# Reading a histidine kinase interface, one edit at a time

Our target was a sensor histidine kinase from a Bacillota bacterium, possibly a single domain of it: MLQERLKIQDILFELIHNSMRAKATRINIEIADLGDTVRLTVEDNGEGIEPQKAARLEAALNSGRRDELEILAGADHTRTGLRMVGFMTDKAQLESTPGVGTKIVIYRNKTTDH
Our starting binder, an 89-residue minibinder: MSEFEKISKIGEKSGPEVIKWNGNSNKAYALLIFLALMRGKIELAEAYINLLLRQAKTKEERKEAIKLINKTIKEYLKDYKEELEEELQ

Structure prediction before any mutation:
């Protein structure tokens, strides 16, 4: 559906913006349409994230998909962007090292649970 | 098809597909500009244009930023024109 493509774009917006805020000079993106699931990977060479903050951000990314909150995604809501990404994803992984960079992998299932 | 266009259209073809993209910070802003334009979010596209230009510190960097912005807009307009022509058929 067109709506799923737009959601992948919304997630991509937030992830790229996160990398740019970290002052990344190189960004790698992979978007894998695996049939039932889309896997989106964004990796950057930015400042990286302190371990305590990285754990909190990964927890936010895994707080649980909330389709009713996806409508709030947009430019005005980007200041809490990774939390909004969490509401749009079924599973996420965050790997980050200060001074090295950050890698975020998210999974979004195409079929909604009832 | 440009890498920007592939990213904007993921999921349109049936079956598994993988898109890979990499770039520097200028190209990342260009991607954001393209995606914002594809979504009709003109004010957002303008904000990313301004950020890309602000990143340019020298005359040479500014010239390259302007070229990249122009290329991005031309890619958007080509896609938009093609969509309009298909609707008229």
């Amino acid at each position: 559906m067109l709506q799923e493509r737009l959601k992948i774009q919304d997630i991509l917006f937030e992830l790229i913006h996160n990398s740019m805020r970290a002052k990344a000079t190189r960004i790698n993106i992979e978007i894998a349409d695996l049939g039932d699931t889309v896997r989106l990977t964004v990796e950057d060479n930015g400042e990286g994230i302190e371990p305590q903050k990285a754990a909190r951000l990964e927890a936010a990314l895994n707080s649980g998909r909330r389709d009713e909150l996806e409508i709030l995604a947009g430019a005005d809501h980007t200041r809490t962007g990774l939390r909004m990404v969490g509401f749009m994803t079924d599973k996420a992984q965050l790997e980050s090292t200060p001074g090295v960079g950050t890698k975020i992998v998210i999974y979004r299932n195409k079929t909604t649970d009832h | 098809m440009s890498e920007f266009e592939k990213i904007s259209k993921i999921g349109e073809k049936s079956g598994p597909e993988v898109i890979k993209w990499n770039g520097n910070s200028n190209k990342a802003y260009a991607l954001l500009i393209f995606l914002a334009l594809m979504r009709g979010k003109i004010e957002l596209a303008e904000a990313y244009i301004n950020l890309l230009l602000r990143q340019a510190k020298t005359k040479e960097e500014r010239k390259e930023a302007i070229k990249l912005i122009n290329k991005t807009i031309k890619e958007y307009l080509k896609d938009y024109k093609e969509e309009l022509e298909e609707e008229l058929q």

Every structure and every effect on binding in this talk was computed by a prediction model; none was measured in a laboratory.

## I7R/E12W/V18L

The first candidate carried three edits: I7R in helix 1, E12W in the loop after it, and V18L in strand 1. In log form: mut=I7R/E12W/V18L vs ref=the starting design -> predicted far worse. The reference stayed as it was.

In the reference, binder I7 packed against target I31, and binder E12 formed a salt bridge with target R5. R7 found no steady partner, and W12 leaned on I31 and D33 instead. L18 kept its valine's neighbors, E30 and A32. Losing a greasy contact and a charge pair together probably hurt, though the three edits can't be separated.

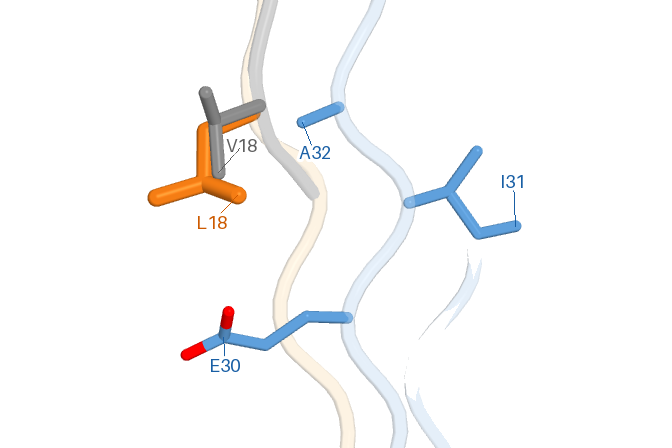
Close-up of V18L, with the old side chain in gray, the new one in orange and target residues E30, I31 and A32 in blue. The close-ups each come from a single predicted structure, whose polar contacts are dashed; only those that persist from model to model count as bonds in the text.

## I7M/G15K/E17R

Next came I7M in helix 1, with G15K and E17R in the loop leading to strand 1. Once these were introduced, the binder became neither a tighter nor a weaker one, by prediction. The starting design remained the reference.

M7 stayed greasy and touched target L12, I29 and I31. K15 reached nothing steady. E17 had sat close to target D33, an uncomfortable pairing of like charges; R17 kept the backbone pairing there and added a side-chain hydrogen bond to D33's backbone. Easing that repulsion looked sensible, yet it brought no visible gain in this combination.

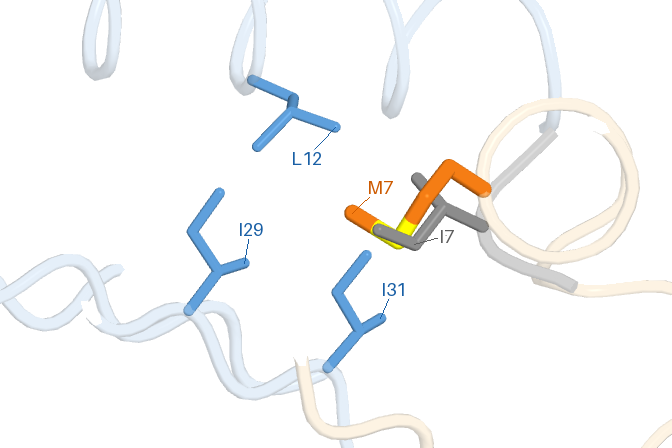
Close-up of I7M, with target residues L12, I29 and I31.

## S8V/K9D/G23Y

This candidate combined S8V and K9D in helix 1 with G23Y in strand 1. The sequence containing S8V/K9D/G23Y was predicted to bind the target with unchanged tightness, so the reference did not move.

Position 8 lost its backbone hydrogen bonds to target R5 and Q9, while V8 packed on Q9. D9 gained a salt bridge with R5, as opposite charges would allow. Y23 kept the strand's backbone pairing with target I27 and added contact with I29. Gains and losses may have offset each other, but the model doesn't say which mattered.

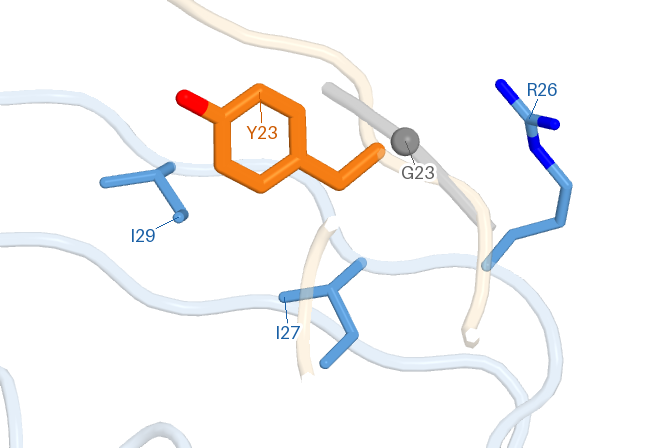
Close-up of G23Y, with target residues R26, I27 and I29.

## K63E

Here we had a single edit, K63E, in helix 4. As long as it was included, the binder was expected to track the starting design closely, and that design stayed the reference.

Neither K63 nor E63 had a steady target contact, so even a full reversal of charge had little to act on. The model did drop the hydrogen bond between binder N22 and target R26, well away from the edit. Keep that in mind: one contact can vanish from a predicted pose without the ranking changing.

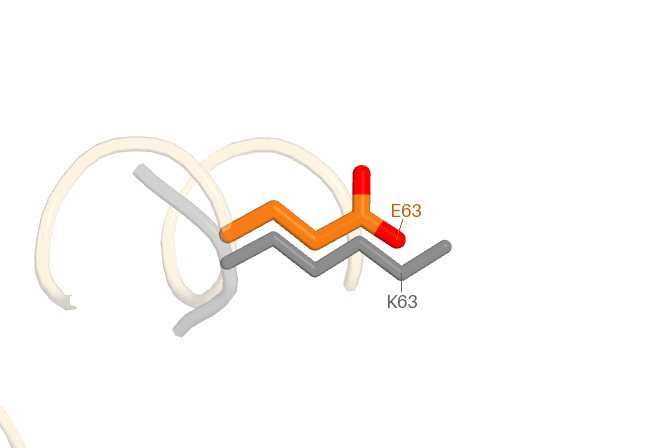
Close-up of K63E, with no target residue close enough to be drawn.

## A36K

Another single edit: A36K, in helix 2. Owing to it, the complex was predicted to weaken by a large margin, and the reference was kept.

A36 packed on target F13, and K36 still did. Around it, though, binder A28 lost its contact with target M20, and binder L44 lost its own with F13. A likely reading is that a long, charged side chain suited this greasy neighborhood poorly and disturbed the packing nearby.

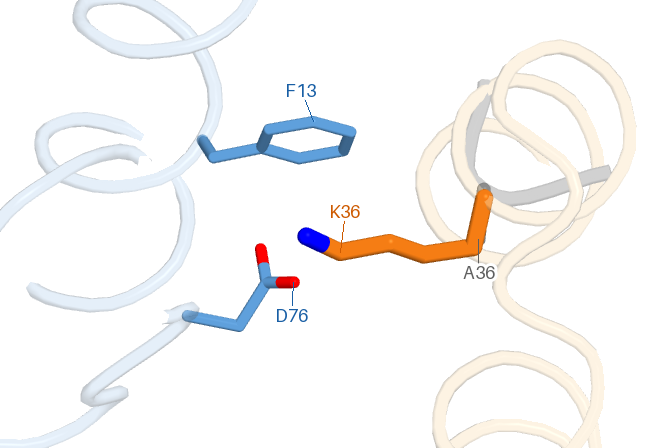
Close-up of A36K, with target residues F13 and D76.

## G23A

Back to strand 1, for G23A alone. Log: mut=G23A vs ref=the starting design -> predicted better. This candidate became the new reference, so A23 was carried forward.

The backbone pairing with target I27 was there before and after. Elsewhere, I7 gained a backbone hydrogen bond to Q9 and N22 gained one to N28, while I7 lost its packing on I31 and S8 its backbone bond to Q9. The contacts shuffled more than they grew, so they don't really explain the gain.

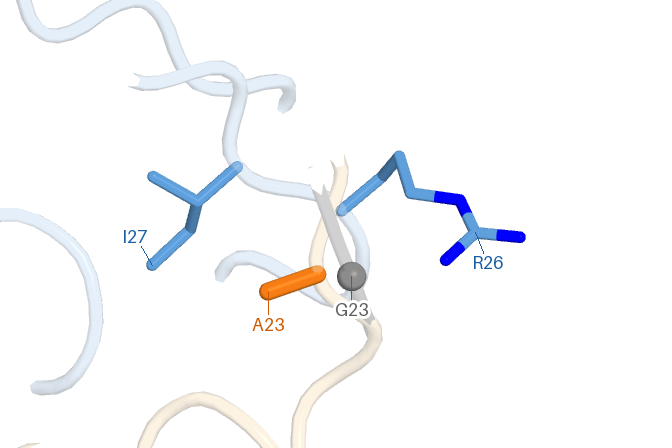
Close-up of G23A, with target residues R26 and I27.

## R39A

R39A, in helix 2, was tested alone against the A23 reference. Once it was introduced, the binder became a weaker one in the model's ranking, and the reference held.

This one reads plainly. Binder R39 formed a salt bridge with target D10; A39 had no steady target contact at all. Alanine has no charge to offer an aspartate, and losing that attraction probably accounts for the drop.

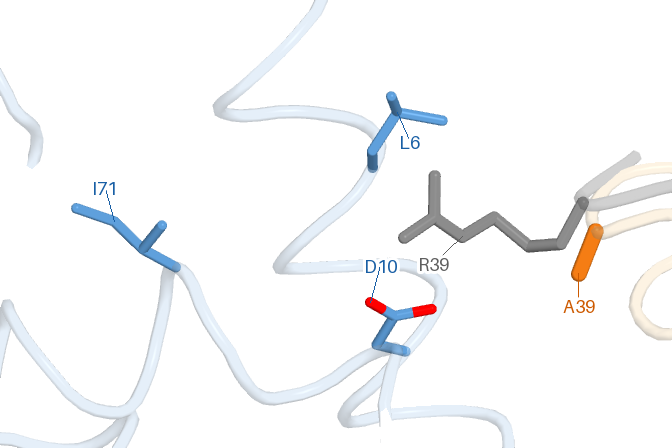
Close-up of R39A, with target residues L6, D10 and I71.

## I19V/A23G/F34Y

Three edits now: I19V in strand 1, A23G returning that position to glycine, and F34Y in helix 2. The sequence containing I19V/A23G/F34Y was predicted to bind with about the same tightness as the reference, which therefore kept A23.

V19 preserved the backbone pairing with target I31, and G23 preserved the one with I27. Position 34 had no steady target contact with either side chain. Valine is only slightly smaller than isoleucine, so a mild effect at 19 is no surprise. Notice that glycine at 23 carried no visible penalty in this company.

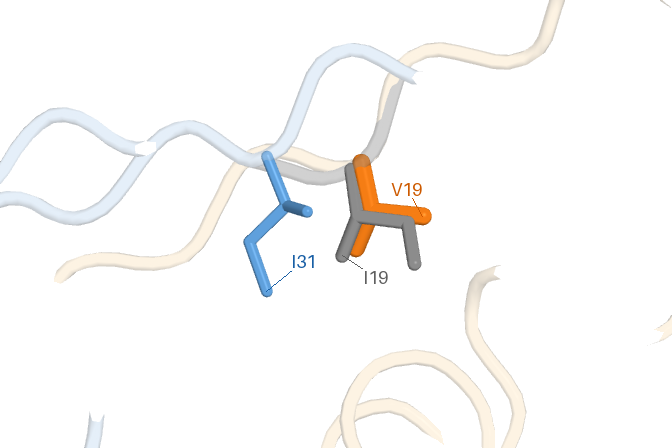
Close-up of I19V, with target residue I31.

## E12Y/A23F/Y48L

The next candidate joined E12Y in the loop, A23F in strand 1 and Y48L in helix 3. As long as all three were included, the binder was expected to track the reference closely. No change was carried forward.

Y12 gave up the salt bridge with target R5 and made only marginal contact. F23 kept its pairing with I27 and added packing on I29. L48 still packed on F13 but lost tyrosine's hydrogen bond to target H17. The added greasy contact may have paid for the lost polar ones; the combination leaves that open.

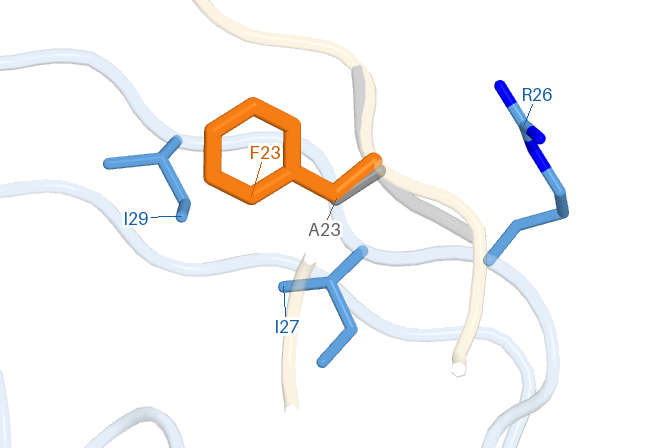
Close-up of A23F, with target residues R26, I27 and I29.

## L35H/A36L/Y48A

This candidate put L35H and A36L in helix 2 alongside Y48A in helix 3. Owing to these edits, the complex was predicted to weaken severely, and the reference stayed put.

In the reference, L35 packed on target Q9, L12 and F13, while Y48 packed on F13 and bonded with H17. The model could not settle on a trustworthy arrangement for the new complex, so there are no new contacts to read. Putting a polar histidine where leucine met greasy residues is a plausible part of the trouble, but only a part.

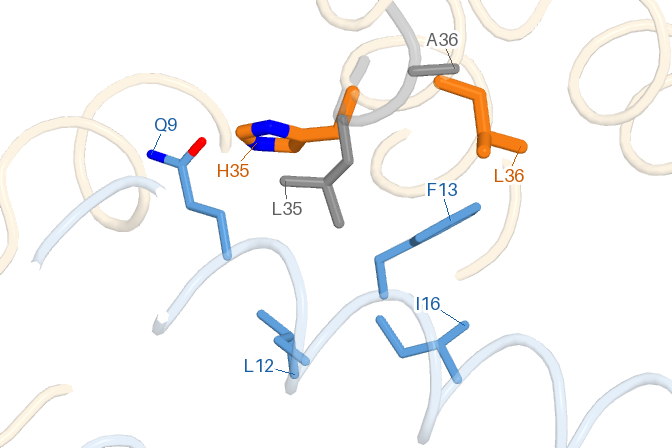
Close-up of L35H and A36L, with target residues Q9, L12, F13 and I16.

## G11L/A23G/L51I

Now G11L in the loop after helix 1, A23G in strand 1 and L51I in helix 3. Log: mut=G11L/A23G/L51I vs ref=the A23 design -> predicted better. All three were carried forward, so the reference now had L11, G23 and I51.

G11 had scarcely met target D33. L11 packed on M1, E4, D33 and V38. G23 kept its strand pairing, and position 51 had no steady target contact before or after. The likeliest contributor is leucine's new greasy surface against M1 and V38, though G11L was never tried alone.

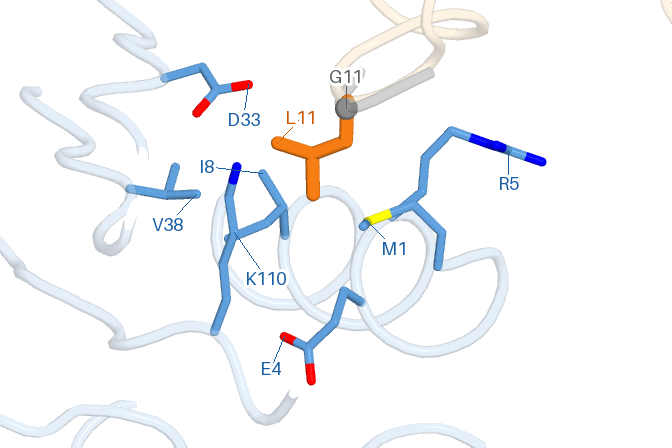
Close-up of G11L, with target residues M1, E4, R5, I8, D33, V38 and K110.

## L11Y/N22G/L31A

Against that new reference came L11Y in the loop, N22G in strand 1 and L31A in helix 2. Once they were introduced, the binder became a much weaker one, by prediction. The reference survived.

Y11 lost all of leucine's steady contacts. G22 lost the hydrogen bond to target R26 and most of the packing on N28. A31 only grazed I16, where leucine had packed. All three sites gave up contact, which fits the large drop, but the blame can't be divided.

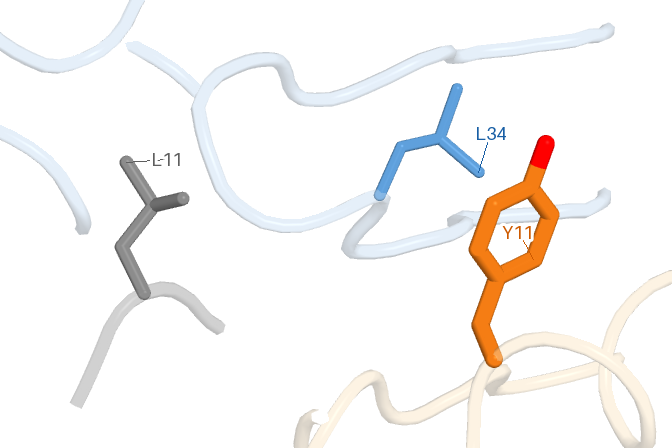
Close-up of L11Y, with the old binder laid onto the new pose and target residue L34.

## N24H/A36L/Y48W

This candidate held N24H at the end of strand 1, A36L in helix 2 and Y48W in helix 3. The sequence containing N24H/A36L/Y48W was predicted to bind far more loosely, so the reference was unchanged.

On paper, the interface looked richer. L36 packed on target F13; W48 touched F13, H17 and D76 and bonded to G74's backbone. Against that, I7 and S8 lost backbone hydrogen bonds to Q9 and R5. Larger side chains may have forced a poorer overall fit, but the contacts alone don't explain so large a fall.

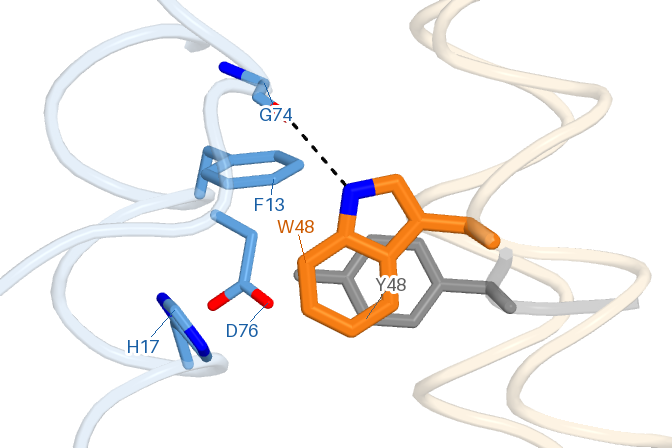
Close-up of Y48W, with target residues F13, H17, G74 and D76.

## I7V/S25N/A28E

Next were I7V in helix 1 with S25N and A28E in helix 2. As long as these were included, the binder was expected to underperform the reference by a wide margin. Nothing was carried forward.

In the reference, I7 packed on target L12, S25 paired with T25 through its backbone, and A28 packed on M20. The predicted complex was too uncertain to show what replaced them. A charged glutamate facing greasy M20 is a reasonable suspect, but it was not tested alone.

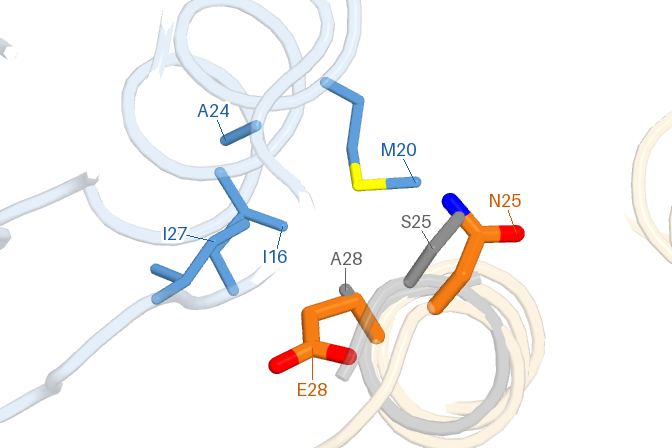
Close-up of A28E and S25N, with target residues I16, M20, A24 and I27.

## V18I

V18I, in strand 1, was a single edit. Owing to this small change, the complex was predicted to stay much as before, and V18 remained in the reference.

Both side chains packed on target A32. Binder M38 picked up a contact with Q9, without visible benefit. Valine and isoleucine are close in size and equally greasy, which probably explains the quiet result.

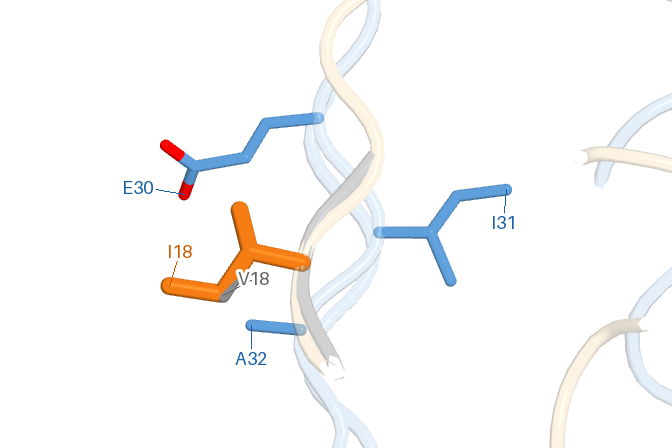
Close-up of V18I, with target residues E30, I31 and A32.

## S8E

Back in helix 1, S8E was tried alone. Log: mut=S8E vs ref=the L11 design -> predicted worse. The reference kept S8.

E8 did form a salt bridge with target R5. But the backbone bonds from position 8 to R5 and from I7 to Q9 disappeared, along with I10's packing on R5 and L11's on M1. The new charge pair probably didn't repay what was lost around it.

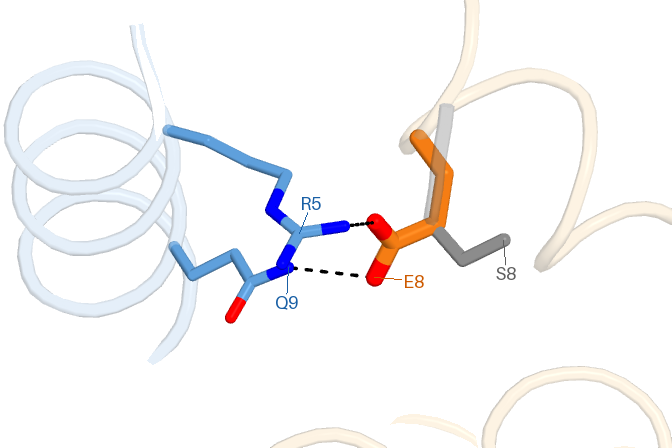
Close-up of S8E, with target residues R5 and Q9.

## Y29F/R39I/L44R

This candidate combined Y29F and R39I in helix 2 with L44R in helix 3. Once they were introduced, the binder became a far weaker one, by prediction, and the reference stayed.

The binder shifted on the target. F29 touched more greasy residues than Y29 had, and I39 packed on L2, L6 and Q9. R44 took over the salt bridge with D10 but gave up leucine's packing on F13. Moving the charge from 39 to 44 evidently didn't preserve the predicted interface, though no single edit can be blamed.

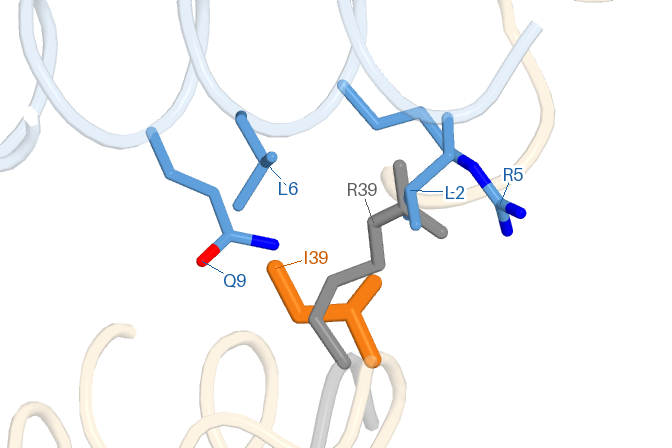
Close-up of R39I, with the old binder laid onto the new pose and target residues L2, R5, L6 and Q9.

## N22M

Finally, N22M in strand 1, on its own. The sequence containing N22M was predicted to bind the target far more loosely, and the reference was retained.

N22 had bonded with target R26 and packed on N28. With methionine, the model gave no arrangement reliable enough to read. Methionine lacks asparagine's polar amide, so it probably suited these polar neighbors badly.

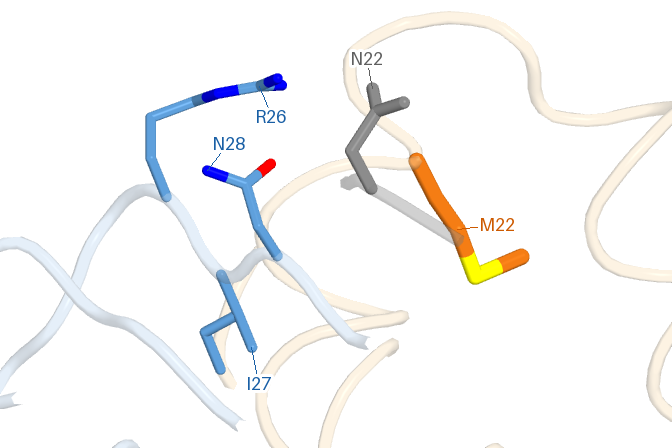
Close-up of N22M, with the variant laid onto the earlier design's pose and target residues R26, I27 and N28.

## The final design

The best design was therefore the G11L/A23G/L51I candidate. With position 23 back to glycine, it differed from the start only by G11L and L51I, and it was predicted to be far better than the start, with a confidently modelled interface.

The final binder: MSEFEKISKILEKSGPEVIKWNGNSNKAYALLIFLALMRGKIELAEAYINILLRQAKTKEERKEAIKLINKTIKEYLKDYKEELEEELQ

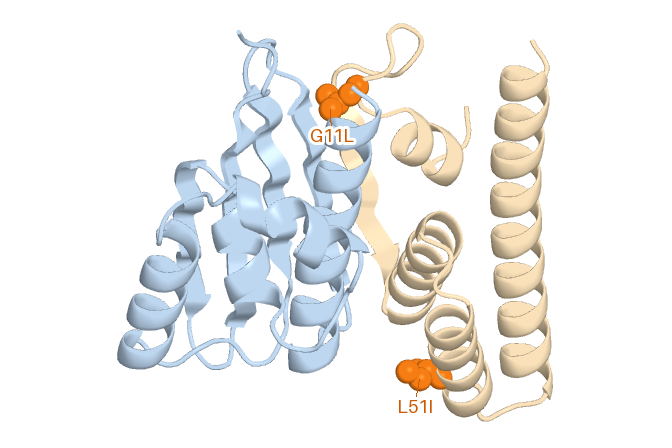
The whole final complex, with the target in pale blue, the binder in pale orange and the side chains that differ from the start as orange spheres.

## What this target wants from a binder

The predictions favor a greasy helix 2 and helix 3 face against target L12, F13, I16 and M20. Binder L31, L32, L35 and L44 supplied it, with A28 and A36 as small neighbors. Lysine at 36 was costly by itself; leucine there appeared only in poor combinations, so small is the safer choice. Position 48 seemed to accept tyrosine or leucine, while alanine and tryptophan fared badly only in company.

They also favor arginine at 39, opposite target D10. Alanine alone weakened the prediction, and isoleucine came with a large loss in a combination.

In strand 1, the backbone pairing with target I27, I29 and I31 was a constant feature of the final interface. Valine or isoleucine worked at 18, and position 23 was forgiving. Position 22 favored asparagine: methionine alone was very costly, although K63E showed that the modelled bond to R26 could disappear without harm.

Near the first loop, a leucine at 11 is favored against M1 and V38, with credit shared among its companions. Position 7 accepted isoleucine or methionine, and serine at 8 did better than glutamate. The salt bridge from E12 to R5 looked useful but not essential, since one combination without it held level.

What to avoid, then, is charge in the greasy helix face, loss of the charge facing D10, and a greasy side chain at 22. And don't simply count contacts: some candidates gained them and still fell.